# Mutational series of a minibinder against ribosomal protein uL13

The target was large ribosomal subunit protein uL13 from Haloarcula marismortui.

Target sequence: MSVAEFDADVIVDARDCIMGRVASQVAEQALDGETVAVVNAERAVITGREEQIVEKYEKRVDIGNDNGYFYPKRPDGIFKRTIRGMLPHKKQRGREAFESVRVYLGNPYDEDGEVLDGTSLDRLSNIKFVTLGEISETLGANKTW

Starting binder sequence: SDDDDDDFEYWEKLIKKLLKKHDKGMDQEEIIKILIKQAFKSPDIYFGIYIIEEIKLDEEIRKDKEELKKFLERILRILQ

Predicted starting complex, target first:
Amino acid sequence: MSVAEFDADVIVDARDCIMGRVASQVAEQALDGETVAVVNAERAVITGREEQIVEKYEKRVDIGNDNGYFYPKRPDGIFKRTIRGMLPHKKQRGREAFESVRVYLGNPYDEDGEVLDGTSLDRLSNIKFVTLGEISETLGANKTW
Amino acid sequence: SDDDDDDFEYWEKLIKKLLKKHDKGMDQEEIIKILIKQAFKSPDIYFGIYIIEEIKLDEEIRKDKEELKKFLERILRILQ
């Protein structure tokens, strides 16, 4: 029995997957009319050194806060904002696509999500990476995952 | 926000220009340098990271003219 109320056409597993690659494919699926749930968002990764990623985020937050812009700190918020950035979200088709995507911490469904082709770290060795959960904790988010 | 709109319009114009220059034989490395420079300046932090990540992780984008063209076309599709 699924506890998720969002009835998704596709359940995508983000565990150990490169966030940007997942977000790009999810955006395409949503533009094609699919309803998509992304699960295990806290386990998605960004390649590179954590220090450099966090420094870039903090610099943008300083500039954006002066203009009243909010930057999410939680893994699902970061992931969803990333998907939004890959949609024409100011246009109707982009807004509708964005509304057809939900991102979850953990997996609220009775079944496992699928790993999208080309997104997993399985074939990449000796790559530095950091999870969204780790980034979120460093940014000061309360760990609820 | 208004920053997102300006960034999308600039990216779209840039990618269209790069596709035309690619068709005319512009050097692969020059196109890559332009993409990286714009990605560092992108107000959308994670879109910028995505561009840099793909260039770093996919050697064919750096080496193969058709793969770079496919990448540019993928970016343009996102922006339209």

All structures were predicted, and every reported effect rests on a computed assessment of the interface rather than a measurement.

## Round 1

The binder was mutated from I to G at position 45 and I to Q at position 49, both in helix 3. I45 had rested against target Y57, R60 and Y71, while I49 had grazed target I46. Predicted binding was probably reduced, and the starting design was kept. The pose shifted, with Q49 hydrogen bonding to target K56 and G45 making no stable contact. Lost hydrophobic packing may have outweighed the new bond.

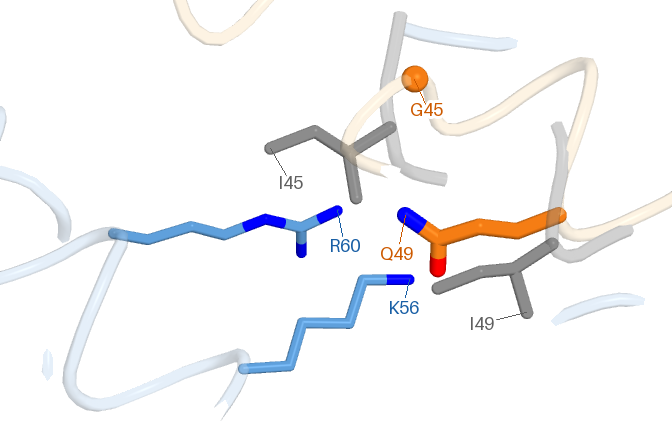
I to G at position 45 and I to Q at position 49 near target K56 and R60 (blue), with old side chains gray, new ones orange and the old binder superimposed on the new pose. Each close-up shows one of several predicted models, with close polar atoms joined by dashes; some don't hold up in repeat predictions, and the text doesn't count them.

## Round 2

D to E at position 4 lengthened a binder loop residue that formed a salt bridge with target R84. Predicted binding was unchanged, and the mutation was dropped. E4 retained the bridge and also reached target R81 and Y69, suggesting that extra polar contacts here were worth little.

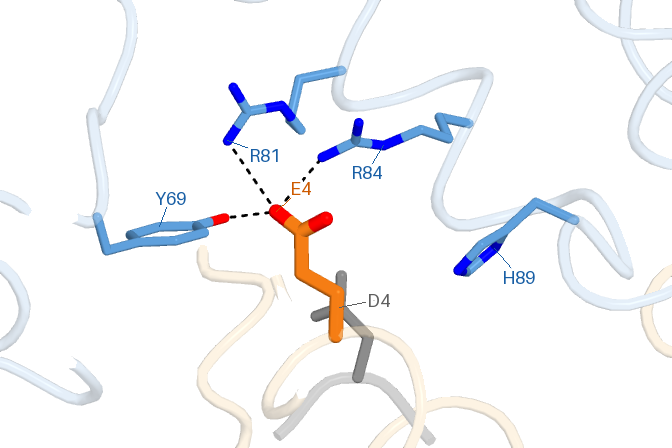
D to E at position 4, with target Y69, R81, R84 and H89.

## Round 3

E to I at position 53 (helix 3) was paired with R to Y at position 74 (helix 5). Binder E53 had hydrogen bonded to the side chain and backbone of target T47, and R74 to target S24. The variant was a far poorer predicted binder and was discarded. It could not be placed reliably on the target. Isoleucine cannot reproduce the glutamate's hydrogen bonds, but either mutation could have been responsible.

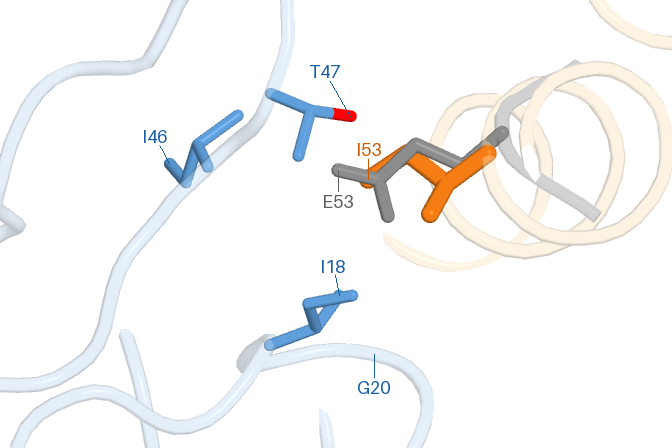
E to I at position 53, with target I18, G20, I46 and T47.

## Round 4

The mutations were I to E at position 36 (helix 2) and K to E at position 56 (helix 3). Binder I36 had no persistent target contact, and K56 only brushed target T47. The pair greatly underperformed in silico and was rejected. No reliable pose emerged, which these sparse contacts do not explain. A charge at position 36 may have disturbed the binder's own fold.

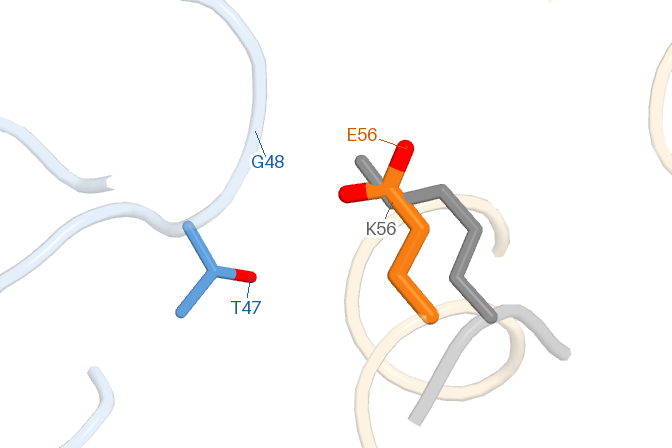
K to E at position 56, with target T47 and G48.

## Round 5

P to Y at loop position 43 accompanied I to F at position 45. Binder P43 had lightly contacted target R60 and Y71, while I45 lay against both and target Y57. Predicted binding was slightly reduced, so neither was kept. Y43 hydrogen bonded to target R60 and Y71, and F45 sat against target I53, K56 and Y57. The added contacts do not account for the small decline.

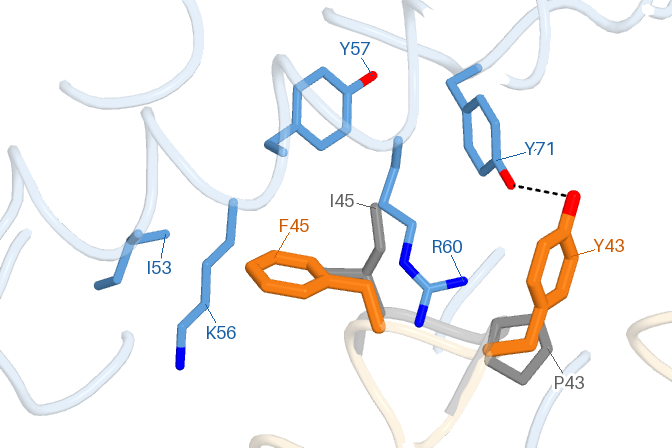
P to Y at position 43 and I to F at position 45, with target I53, K56, Y57, R60 and Y71.

## Round 6

E to N at position 54 (helix 3) was combined with I to V at position 78 (helix 5). Binder E54 had formed a salt bridge with target R21, and I78 had touched target M86. The variant was expected to be a much weaker binder and was set aside. Its placement was uncertain. Loss of the charge pair was a plausible cause, though this round alone could not separate the mutations.

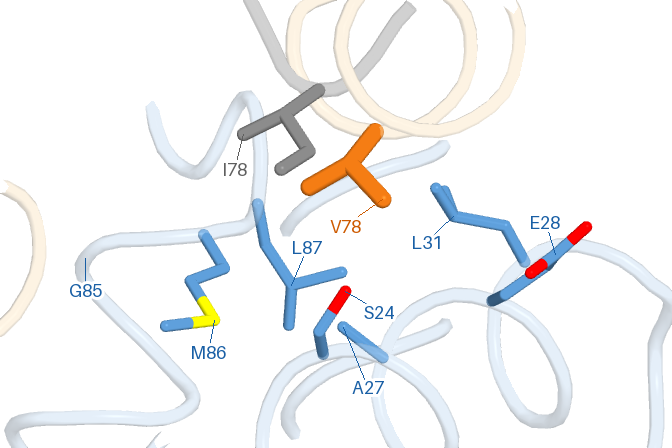
I to V at position 78, with target residues including S24, A27, E28 and M86.

## Round 7

Q to E at position 80 altered the binder's C-terminal residue, which had a backbone hydrogen bond to target R93. Predicted binding stayed about the same, and Q80 was retained. E80 made backbone hydrogen bonds to target K91 and R93. Such bonds may depend little on the side chain.

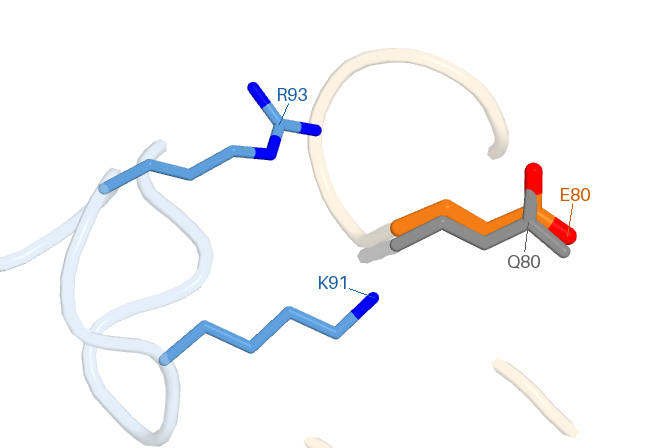
Q to E at position 80, with target K91 and R93.

## Round 8

I to V at position 78 was tested alone, shortening the side chain that met target M86. The variant performed like the starting design in silico and was not adopted. V78 contacted target L31 and M86. This tolerance pointed to the loss of binder E54 as the likely problem in round 6.

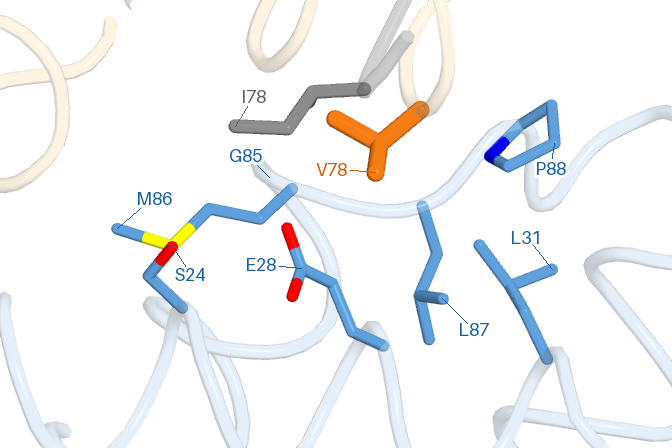
I to V at position 78, with target residues including S24, E28, L31 and M86.

## Round 9

D to L at position 4 and R to H at position 74 replaced the binder's salt bridge partner for target R84 and its hydrogen bond partner for target S24, respectively. Predicted binding was slightly improved, making this the best design so far. L4 leaned on target Y69, while H74 hydrogen bonded to target S24 and E28. Either the nonpolar contact or the added bond could have helped.

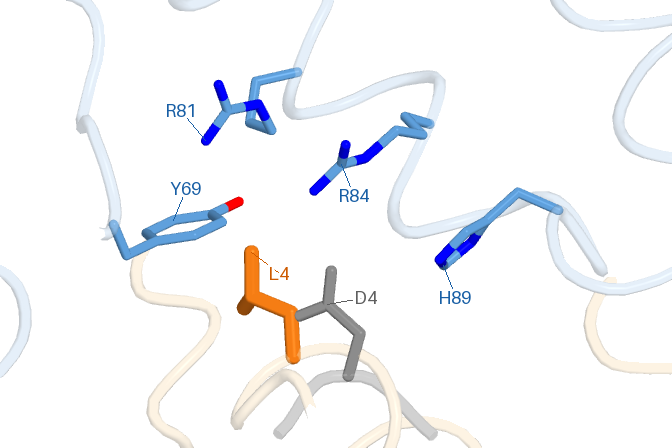
D to L at position 4, with target Y69, R81, R84 and H89.

## Round 10

I to L at position 78 changed a binder residue that now lay against target E28 and M86. The variant was a far better predicted binder and was carried forward. L78 settled against S24, A27 and E28 on a target helix, while binder L79 took up contact with target M86 and binder D6 paired with target K90. Leucine branches farther from the backbone than isoleucine, a shape that probably fitted this helix surface better.

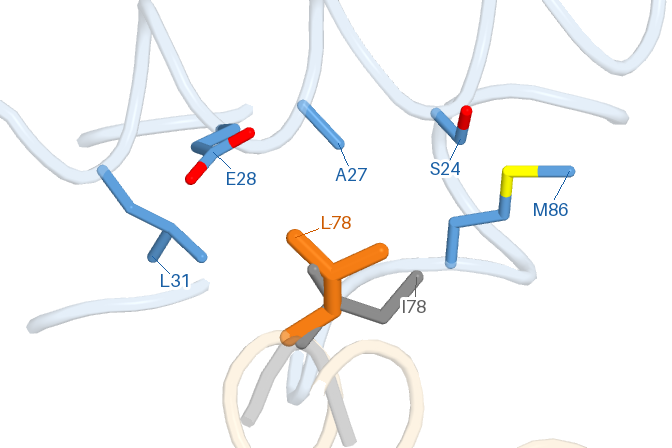
I to L at position 78, with target S24, A27, E28, L31 and M86.

## Round 11

F to Y at position 8 (helix 1) came with E to W at position 54. Binder F8 had contacted target P88, H89 and K90, and E54 had paired with target R21. Predicted binding was sharply reduced, and both were dropped. Y8 kept the same neighbors, whereas W54 touched target R21 without a salt bridge. As in round 6, the missing charge was the likelier cause.

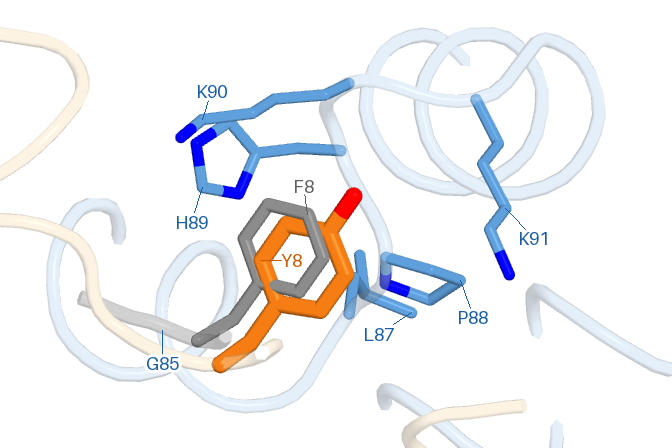
F to Y at position 8, with target residues including P88, H89 and K90.

## Round 12

The binder received L to K at position 19 (helix 1) and L to V at position 78. L19 had no lasting target contact, and L78 lay against target S24, A27 and E28. The variant markedly underperformed in silico and was rejected. V78 touched only target M86, and K19 still made no stable contact. Lost helix packing probably mattered, although an effect of lysine on the fold could not be excluded.

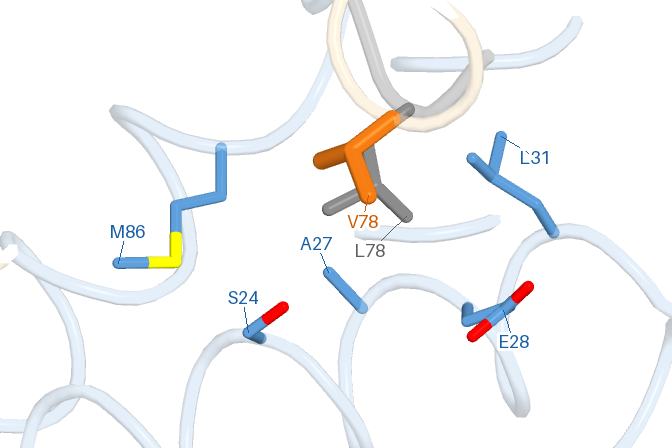
L to V at position 78, with target S24, A27, E28, L31 and M86.

## Round 13

F to N at position 8 and F to L at position 47 (helix 3) replaced two binder aromatics. F8 had rested on target P88, H89 and K90, and F47 had skimmed target G85. The result was a poorer predicted binder and was not kept. N8 hydrogen bonded to the backbone of target L87, and L47 met target M86. These contacts may not have compensated for the lost ring packing at position 8, though neither mutation was tested alone.

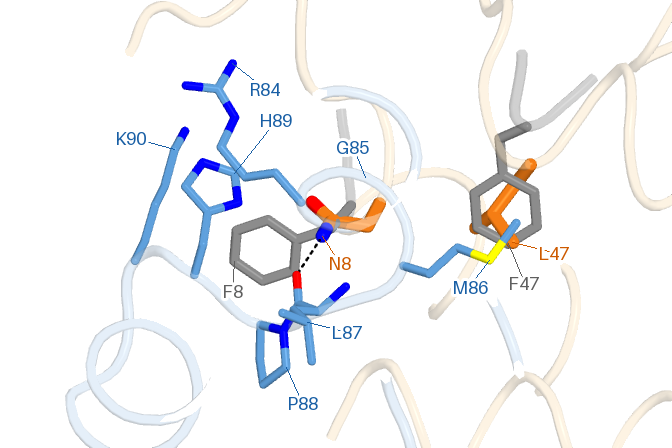
F to N at position 8 and F to L at position 47, with target R84 through K90.

## Round 14

L to W at position 4 was joined by E to F at position 53. Binder L4 had touched target Y69, and E53 had hydrogen bonded to target T47. The variant was expected to be a far weaker binder and was discarded. No dependable pose was found. This echoed round 3 and suggested a need for the glutamate's hydrogen bonds, although tryptophan's bulk may have contributed.

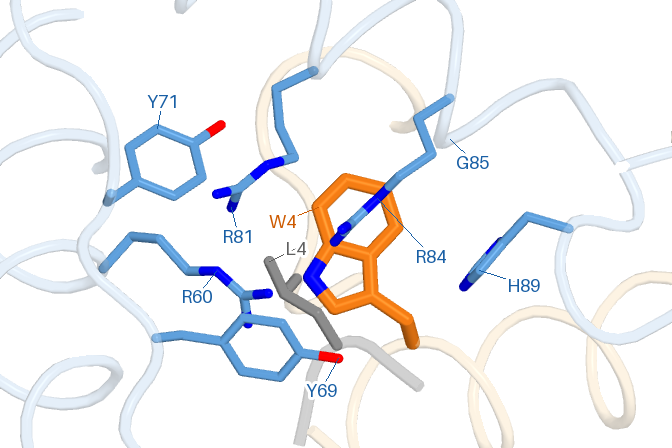
L to W at position 4, with target residues including R60, Y69 and R84.

## Round 15

L to D at position 4 restored the starting residue where leucine had contacted target Y69. Predicted binding was essentially unchanged, and L4 stayed. D4 hydrogen bonded to target Y69 and regained the salt bridge with target R84. The two chemistries seemed interchangeable, hinting that binder H74 had supplied the small gain in round 9.

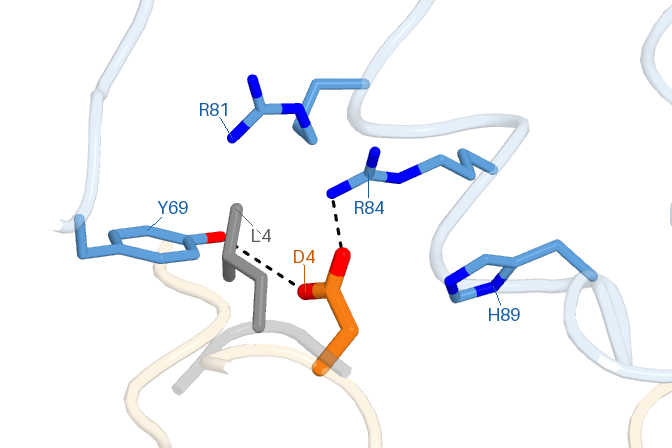
L to D at position 4, with target Y69, R81, R84 and H89.

## Round 16

P to K at position 43 was made alongside L to M at position 78. Binder P43 had a backbone hydrogen bond to target R60, and L78 contacted target S24, A27 and E28. The pair underperformed the best design so far in silico and was dropped. K43 lay against target R60 without that bond, and M78 touched target S24 and M86. Either the lost bond or a looser fit of flexible methionine could explain the decline.

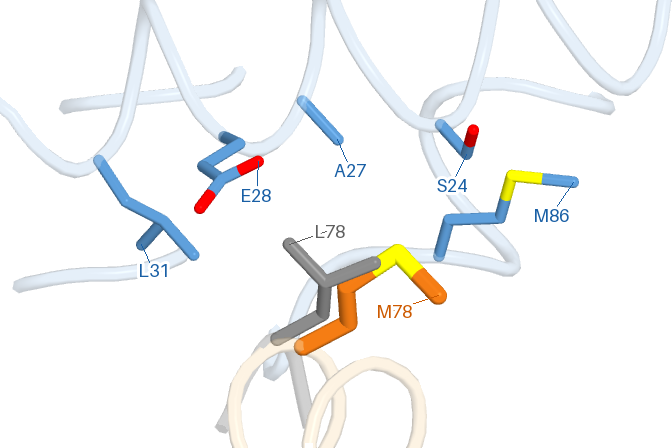
L to M at position 78, with target S24, A27, E28, L31 and M86.

## Round 17

L to D at position 4 and L to I at position 78 restored two starting residues. Binder L4 had met target Y69, and L78 target S24, A27 and E28. Predicted binding was greatly reduced, so both leucines remained. D4 contacted target Y69 and R84, while I78 reached only target M86. Because the position 4 mutation had been neutral alone, the loss most likely came from position 78.

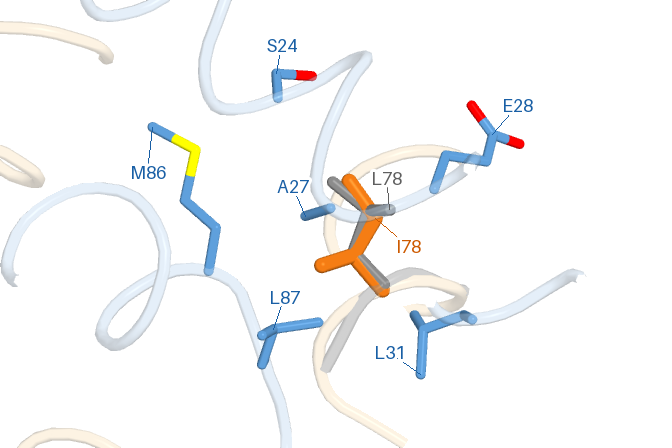
L to I at position 78, with target residues including S24, A27, E28 and M86.

## Round 18

F to E at position 40 (helix 2) was combined with D to N at loop position 44. Binder F40 had lain against target K56, and D44 had made marginal contact with target G85. The variant outperformed the best design so far in silico and replaced it. N44 hydrogen bonded to the backbone of target G85, while E40 had no stable target contact. Unlike aspartate, asparagine can donate a hydrogen bond to a carbonyl, a plausible benefit, although the mutations were not separated.

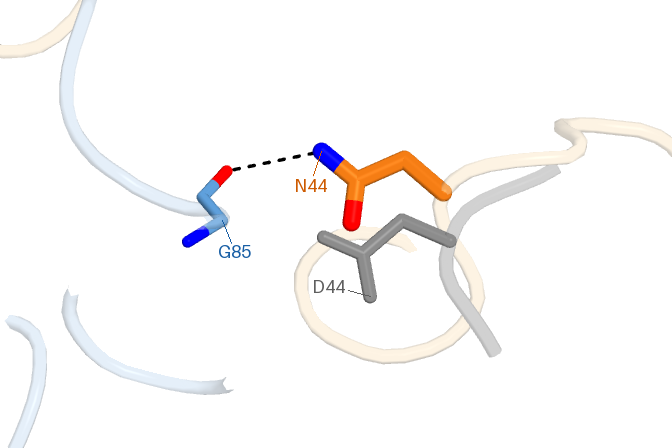
D to N at position 44, with target G85.

## Round 19

I to N at position 49 accompanied L to M at position 78. Binder I49 had contacted target K56 and Y57, and L78 target S24, A27 and E28. The variant was a poorer predicted binder and was not adopted. N49 hydrogen bonded to target K56 but left Y57, and M78 again met target S24 and M86. Poorer nonpolar packing at either site may have been responsible.

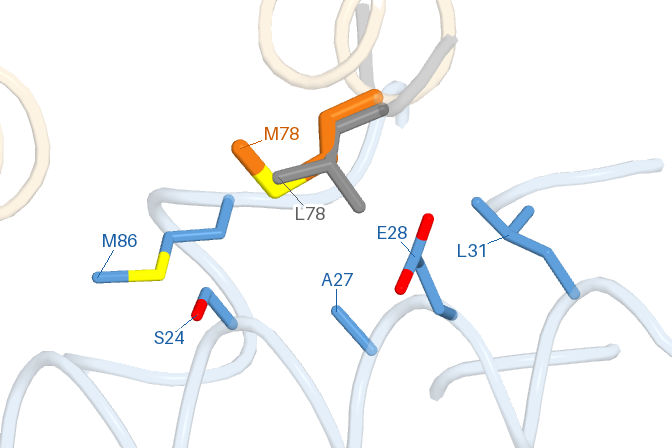
L to M at position 78, with target S24, A27, E28, L31 and M86.

## Final design and target preferences

The overall best design came from round 18 and was a far better predicted binder than the start. It carried D to L at position 4, F to E at position 40, D to N at position 44, R to H at position 74 and I to L at position 78.

Final binder sequence: SDDLDDDFEYWEKLIKKLLKKHDKGMDQEEIIKILIKQAEKSPNIYFGIYIIEEIKLDEEIRKDKEELKKFLEHILRLLQ

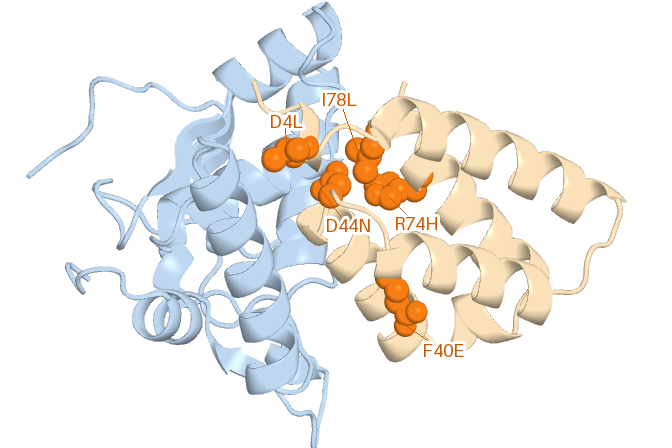
The final complex, with the target pale blue, the binder pale orange and side chains that differ from the start as orange spheres.

The predictions most clearly favored leucine at binder position 78, against target S24, A27 and E28. They also favored glutamates at positions 53 and 54, to hydrogen bond with target T47 and pair with target R21, although that evidence came from double mutations. More tentatively, they favored an aromatic ring at position 8 near target P88, isoleucines at positions 45 and 49 against target Y57, histidine at position 74 beside target E28, and a hydrogen bond donor at position 44 for target G85, tested only together with binder E40. Binder Y46 and Y50 also lined the modelled interface but were never varied, while positions 4 and 80 tolerated the single mutations tried.

The predictions argued against isoleucine at position 78, and probably valine and methionine too. They also disfavored variants that removed either glutamate at positions 53 and 54, or traded nonpolar packing at positions 8 and 49 for small polar side chains.